Scientist: What surface does this minibinder cover on its target, an HD domain-containing protein from Actinomycetes? Here are the sequences.

Target: MELVAWAYGVAQGLLQAPLPRRWAHVQGVAEQARRSAVLFGDDGDLVVAVAVLHDVGYAPDIAETGFHPLDGARHLRAIGAPDRLVHLVAHHSCAVLEAELRGLSDELAEFEDEKTPLRDALWWADMTTTPDGTRTTITDRVAEIQQRYGPEDLVSCFIRWAWPELLGAVERTNERLEAAGIGQS

Starting binder: MSARERAEQLLRMLKRALREDDLERANAILRELQRIAAENPEDKEYIYRVIREAVRLTRAYKKAQGFEPW

Here is the predicted structure of the unmutated complex.
């Protein structure tokens, strides 16, 4: 079974029925990640697969701690996903800072955080895709989060703290795409 | 009052805030817990257990209110 087809099947099975909006979101993130896949040669399928799987930890069938990067990574490891895919899900979108706010830093540390262009592309794809799976900018994405949650919510605090890291990933990916002659539209 | 005793007091206050539908106050209490953990590294493991419970309760409240994932 092709890695991407397998990833879509797993994500669909976990998300489509209970969380249809999240299912739309991860499909949009995967489509955005596919625009970057040429940057990664043989790893192009990996960035698409991890993108569609990154939010499976929200699924009610597998959620344990309520911290979806951790819950998702643990499930994917349990079903035999490739190690690199598991680690990327665990650390997506600067999850290390969110874990600190949730008191789960030690648990998240069981997964390694690669600090690579492929991770940057995953974070870029996530932060430029709306909850409905449509394209946006990181600025508009963050503004919507802050407005919806309000300034004192844990999610808003996390986003403010993570902003330099999230923006860095987005800007580095945009630069790499431009250097390779790939449109971002 | 020790850092651990203060953390337990804050958890009780957070539970009350959620019963009173005061999410703004519950969020403020969670931030205070995080500050206490950062300022008291010798008690970090204990205070993290309190933080995890506070986060769990607040998440359950928000889920019941229809908050959507970001």
């Amino acid at each position: 079974m092709e890695l991407v087809a397998w990833a879509y099947g797993v994500a669909q099975g976990l998300l489509q029925a209970p969380l249809p909006r999240r299912w739309a979101h991860v499909q949009g993130v995967a489509e955005q990640a596919r625009r970057s896949a040429v940057l990664f040669g043989d790893d192009g399928d990996l960035v698409v697969a991890v993108a569609v799987l990154h939010d499976v930890g929200y699924a009610p069938d597998i959620a344990e701690t309520g911290f979806h990067p951790l819950d998702g990574a643990r499930h994917l490891r349990a079903i035999g996903a490739p190690d690199r895919l598991v680690h990327l899900v665990a650390h997506h979108s600067c999850a290390v800072l969110e874990a600190e706010l949730r008191g789960l830093s030690d648990e998240l540390a069981e997964f390694e955080d690669e600090k690579t262009p492929l991770r940057d592309a995953l974070w870029w794809a996530d932060m430029t895709t709306t909850p409905d799976g449509t394209r946006t900018t990181i600025t508009d994405r963050v503004a919507e989060i802050q407005q919806r949650y309000g300034p004192e919510d844990l999610v808003s605090c996390f986003i403010r703290w993570a902003w330099p890291e999230l923006l860095g990933a987005v800007e580095r990916t945009n630069e790499r795409l431009e250097a390779a002659g790939i449109g971002q539209s | 009052m020790s850092a651990r005793e203060r953390a337990e007091q804050l958890l009780r206050m957070l539970k009350r805030a959620l019963r009173e539908d005061d999410l703004e106050r519950a969020n403020a209490i969670l931030r205070e817990l995080q500050r206490i953990a950062a300022e008291n590294p010798e008690d970090k493991e204990y205070i993290y257990r309190v933080i995890r419970e506070a986060v769990r309760l607040t998440r359950a409240y928000k889920k019941a209110q229809g908050f959507e994932p970001w």

Colleague: It covers several helices and adjoining loops, with both charged and hydrophobic side chains. All structures and outcomes here are computed, not measured. Each variant is compared with the baseline, the best design so far.

Scientist: Take E45R, in the binder's third helix, where the glutamate has no lasting target contact. Is it true that binding stays about equal?

Colleague: False; predicted binding is far better, and E45R enters the baseline. The arginine forms a salt bridge with target D106, so a positive charge probably suits this acidic spot.

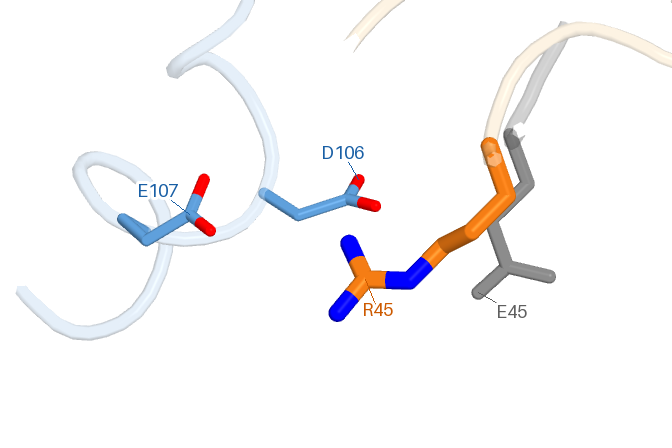
E45R beside target D106 and E107, with the old side chain gray, the new one orange and target residues blue. Each close-up shows one of several predicted models, with close polar atoms joined by dashes; the text goes by what most predictions agree on, which may be fewer bonds.

Scientist: Binder Y48 hydrogen-bonds to target E100 and rests against G103. Does Y48E gain or lose affinity?

Colleague: It loses much of its predicted affinity, and no reliable binding arrangement emerges. Glutamate likely sacrifices the ring's packing while repelling E100.

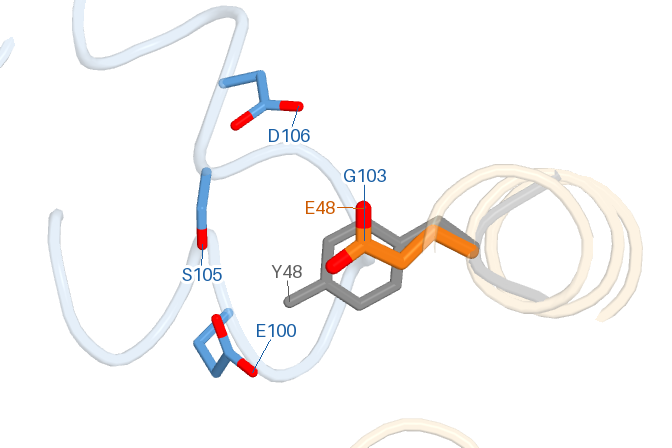
Y48E with target E100, G103 and D106.

Scientist: Binder R52 hydrogen-bonds to the target's G103 backbone and lies against G103 and L104. How does R52Q look?

Colleague: Promising: modelled binding improves, and the mutation is kept. Glutamine preserves those contacts and adds a hydrogen bond to target E107, which may explain the gain.

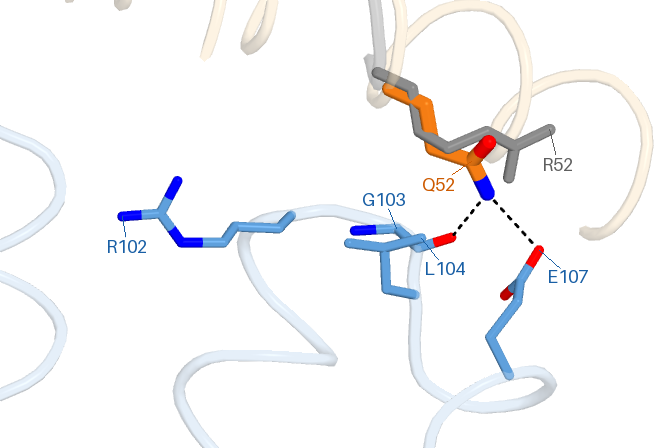
R52Q with target G103, L104 and E107.

Scientist: The binder's terminal W70 nestles among target M127, I145, Y149, V155, F158 and I159. What is the impact of W70R?

Colleague: Strongly negative, most likely, with no dependable pose predicted. A charged side chain is presumably a poor replacement for a large ring in this hydrophobic pocket.

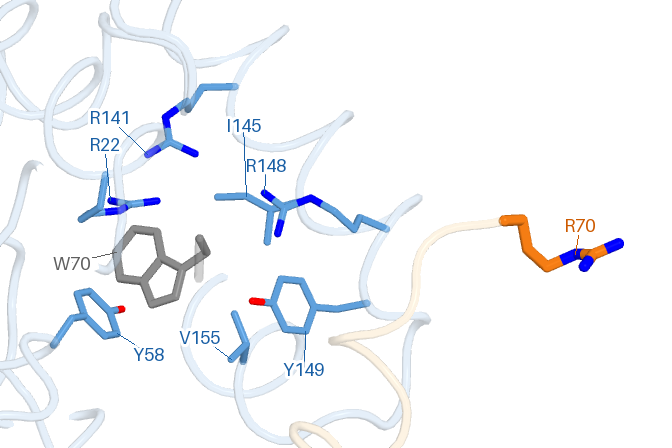
W70R with target I145, Y149 and V155.

Scientist: In helix 3, binder R59 touches target G66, and binder K62 forms a salt bridge with target D153. Do R59Y and K62R together improve recognition?

Colleague: No, predicted recognition worsens. The tyrosine adds contact with target Y58 and the arginine with target Y149, but binder R45 loses its salt bridge. That loss may contribute, though this pair alone cannot tell us which mutation is responsible.

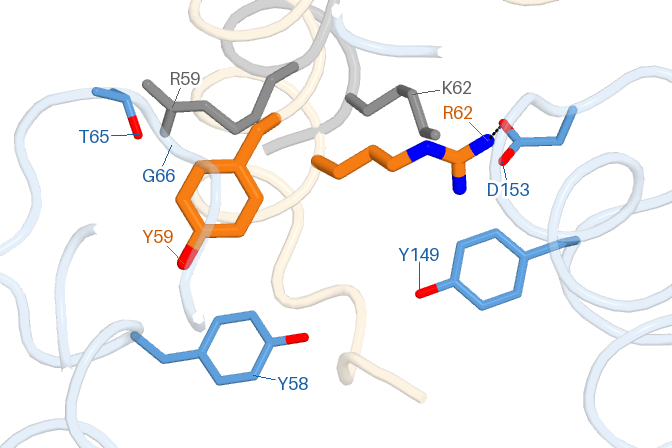
R59Y and K62R with target Y58, G66, Y149 and D153.

Scientist: Binder I36, in helix 2, makes no consistent target contact. Does I36L outperform the baseline?

Colleague: No, computed performance is on par, so the baseline stands. Leucine makes no such contact either, as fits a conservative swap outside the interface.

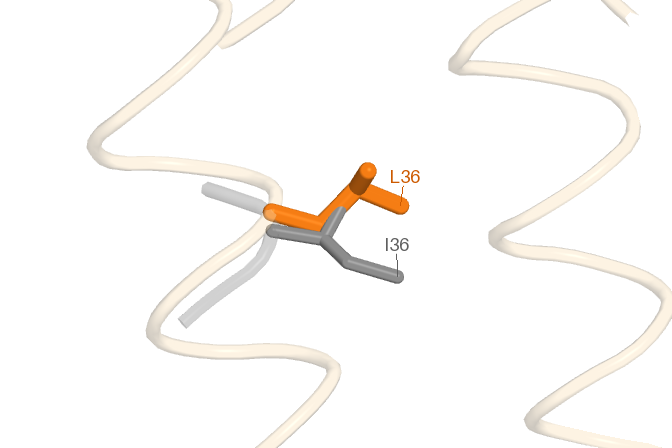
I36L, with no target residue near enough to draw.

Scientist: F67, in the binder's tail loop, leans on target Y149. True or false: F67V binds about as well as the baseline?

Colleague: True, as predicted here, and it is not kept. Valine still reaches Y149, suggesting that this contact needs no aromatic ring.

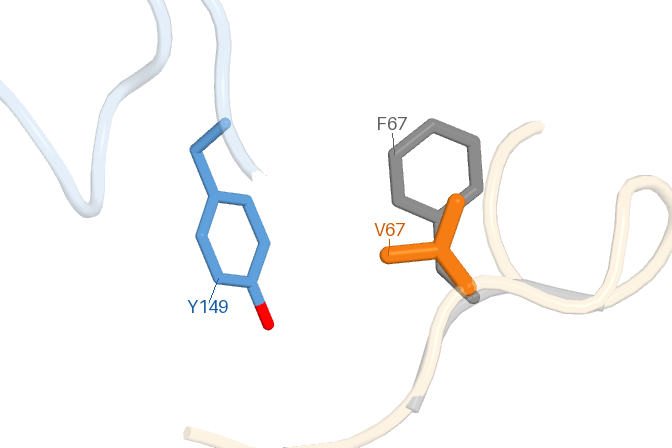
F67V with target Y149.

Scientist: Binder R31, in helix 2, holds target E152 through a salt bridge, packing and a backbone hydrogen bond. Does affinity rise or fall with R31E?

Colleague: Predicted affinity falls sharply, and the binder cannot be placed with confidence. Two facing carboxylates probably repel each other.

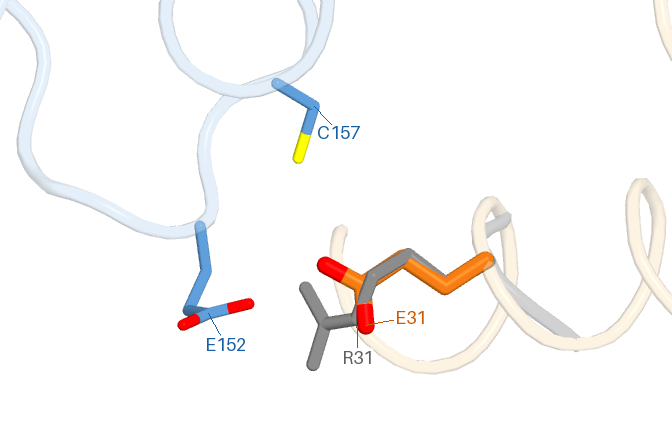
R31E with target E152 and C157.

Scientist: Binder Q34 touches target L101 and hydrogen-bonds to its backbone, while binder I51 sits against target R102 and G103. How does Q34Y with I51S look?

Colleague: Very poor; modelled binding deteriorates greatly, leaving the pose uncertain. Tyrosine could disrupt the hydrogen bond and the small serine could leave a gap, but their effects are not separated.

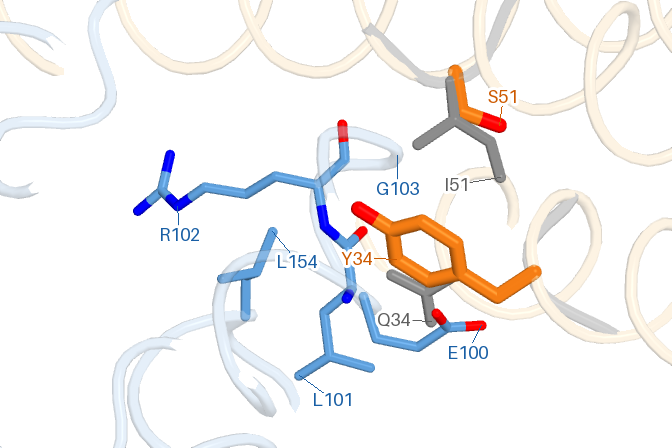
Q34Y and I51S with target L101, R102 and G103.

Scientist: How would you describe K62R alone, replacing the lysine paired with target D153?

Colleague: Strongly negative in the prediction. Arginine keeps the salt bridge and adds packing and a backbone hydrogen bond with target Y149, while binder E68 loses its own bond to Y149 and binder Q34 its packing against target L101. The larger group may shift the binder, though the contacts hardly explain so large a drop.

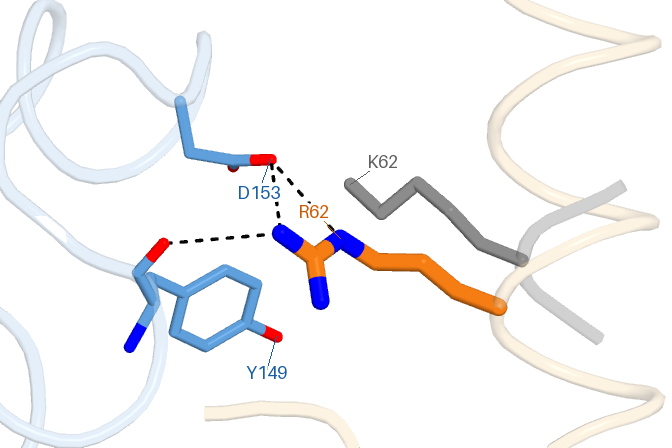
K62R with target Y149 and D153.

Scientist: Binder K44 forms a salt bridge with target E100, and binder Q52 contacts target G103, L104 and E107. Does K44T with Q52A improve recognition?

Colleague: No, computed recognition is far worse, with no convincing complex. Both shorter side chains probably give up polar contacts, and either loss could matter.

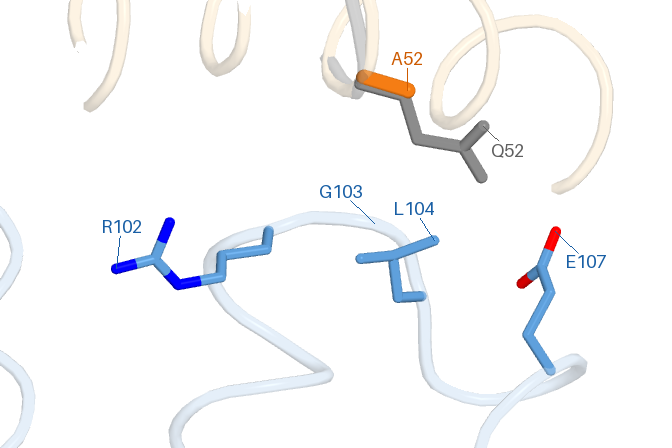
Q52A with target G103, L104 and E107.

Scientist: Binder V55 touches target R102, and binder F67 touches target Y149. Does V55I with F67I beat the baseline?

Colleague: No, it is predicted to underperform badly. Binder I55 adds contact with target L154 and binder I67 with target R148, yet binder R45 and Y48 lose their bonds to target D106 and E100. Extra bulk at position 55 might displace helix 3, but neither mutation is isolated.

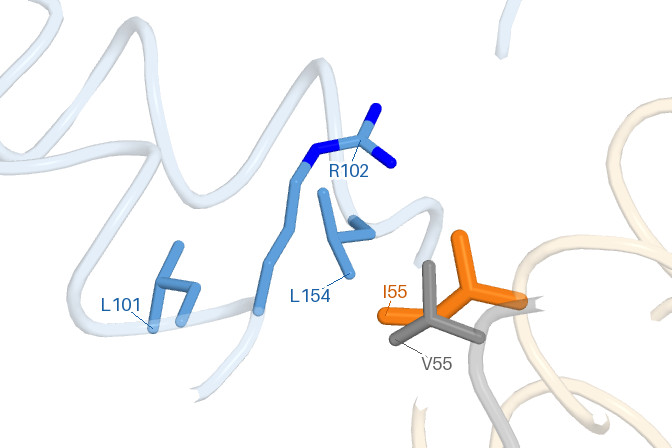
V55I with target L101, R102 and L154.

Scientist: I51N and K62F replace the binder residues that meet target R102 and G103, and target D153, respectively. Binding stays about equal: true or false?

Colleague: False; expected binding is far worse, and the pose is unresolved. Asparagine puts a polar group at a packing site, and phenylalanine cannot form a salt bridge. Either might be responsible.

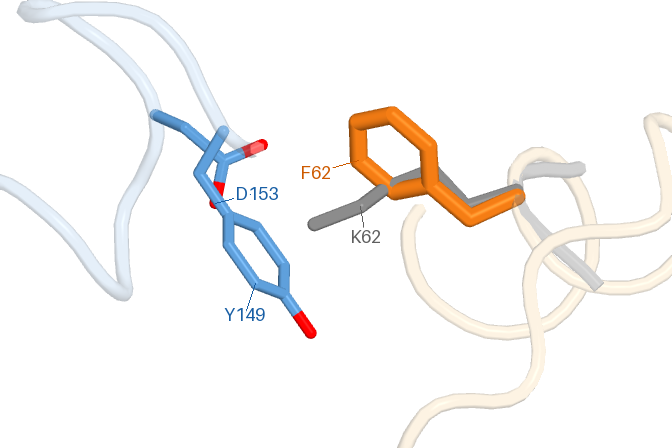
K62F with target Y149 and D153.

Scientist: Return to the binder tyrosine that meets target E100 and G103. Does Y48D gain or lose affinity?

Colleague: It is predicted to lose heavily, with no trustworthy placement. Like glutamate, aspartate removes the ring and probably brings a negative charge too near E100.

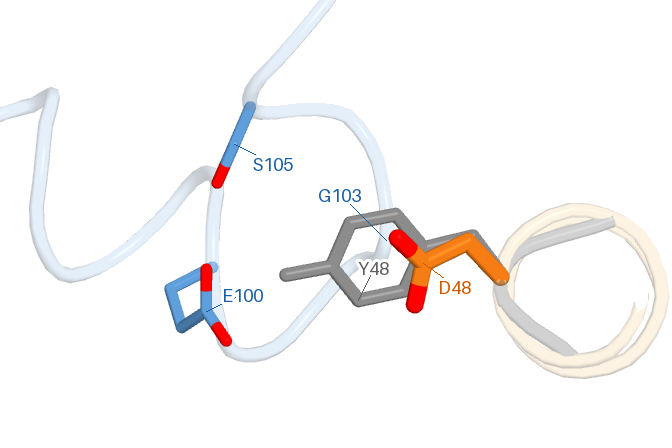
Y48D with target E100, G103 and S105.

Scientist: How does Q34F look, replacing the helix 2 glutamine bonded to the target's L101 backbone?

Colleague: Poor; modelled binding deteriorates steeply, and no clear pose remains. Phenylalanine cannot make that hydrogen bond, and aromatic bulk may fit badly here, consistent with the variant containing Q34Y.

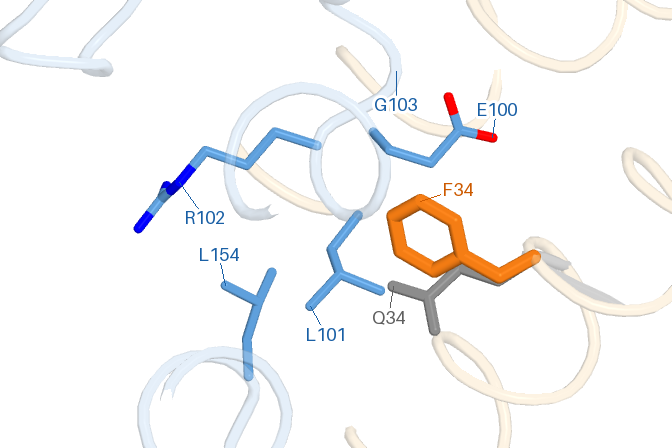
Q34F with target L101, R102 and L154.

Scientist: What is the impact of I36L with R59D? Binder I36 has no regular target partner, and binder R59 touches target G66.

Colleague: Strongly positive in the prediction, and both join the baseline. Aspartate forms a salt bridge with target R102, and binder K62 gains contact with target Y149. Since I36L alone changes little, R59D probably deserves the credit, turning repulsion near R102 into attraction. Removing that arginine might also explain why K62R costs less alongside R59Y.

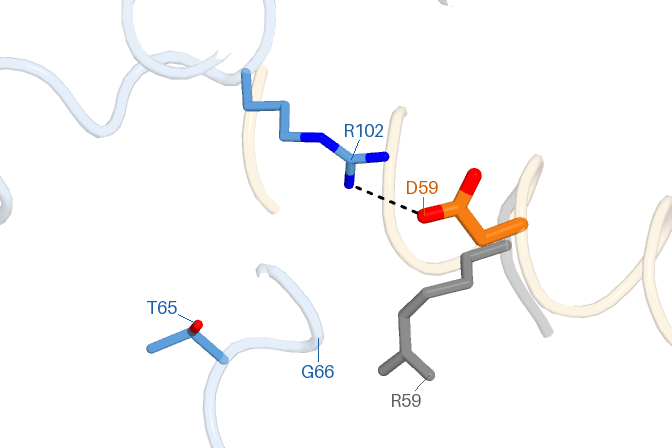
R59D with target T65, G66 and R102.

Scientist: Binder R31 now forms a salt bridge with target E152 and touches target C157. Does R31H improve recognition?

Colleague: No; predicted recognition is about the same, and arginine stays. Histidine rests against E152 and hydrogen-bonds to its side chain and backbone, apparently making up for the salt bridge.

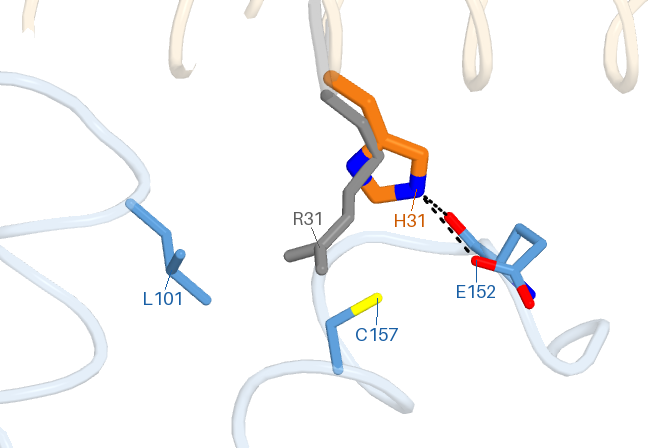
R31H with target L101, E152 and C157.

Scientist: Which design ranks highest overall?

Colleague: The one carrying I36L, E45R, R52Q and R59D, with a confidently modelled interface and far better predicted binding than the start.

Final binder: MSARERAEQLLRMLKRALREDDLERANAILRELQRLAAENPEDKRYIYRVIQEAVRLTDAYKKAQGFEPW

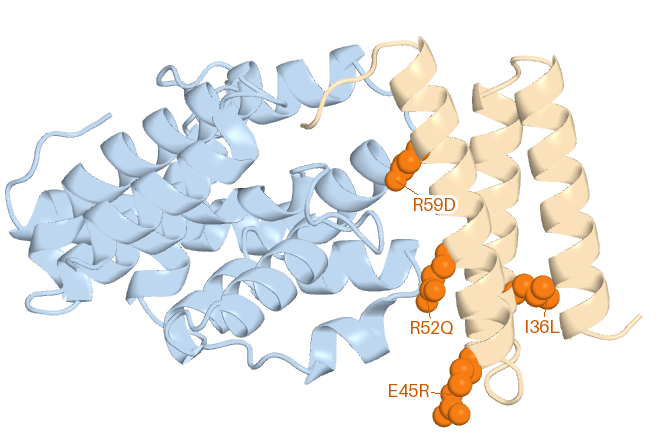
The final complex, with the target pale blue, the binder pale orange and side chains that differ from the start as orange spheres.

Scientist: So what does this target want from a binder?

Colleague: The predictions favor tryptophan at binder position 70 for the hydrophobic pocket, with glutamine at 34, tyrosine at 48 and glutamine at 52 along target residues E100 to L104. Binder L30, I51 and V55 supply hydrophobic packing against target R102 or L154.

They also favor complementary charges: aspartate at 59 for target R102, lysine at 62 for target D153, and arginine at 45 near target D106, although that last bridge is not a steady feature of the final complex. Position 31 takes arginine or histidine as a partner for target E152, while 36 tolerates leucine and 67 valine.

They disfavor acidic residues at 31 or 48, arginine at 62 or 70, and phenylalanine at 34. Polar residues at 51, isoleucine at 55, and shorter side chains at 44 and 52 such as threonine and alanine look risky too, but that evidence comes only from paired mutations.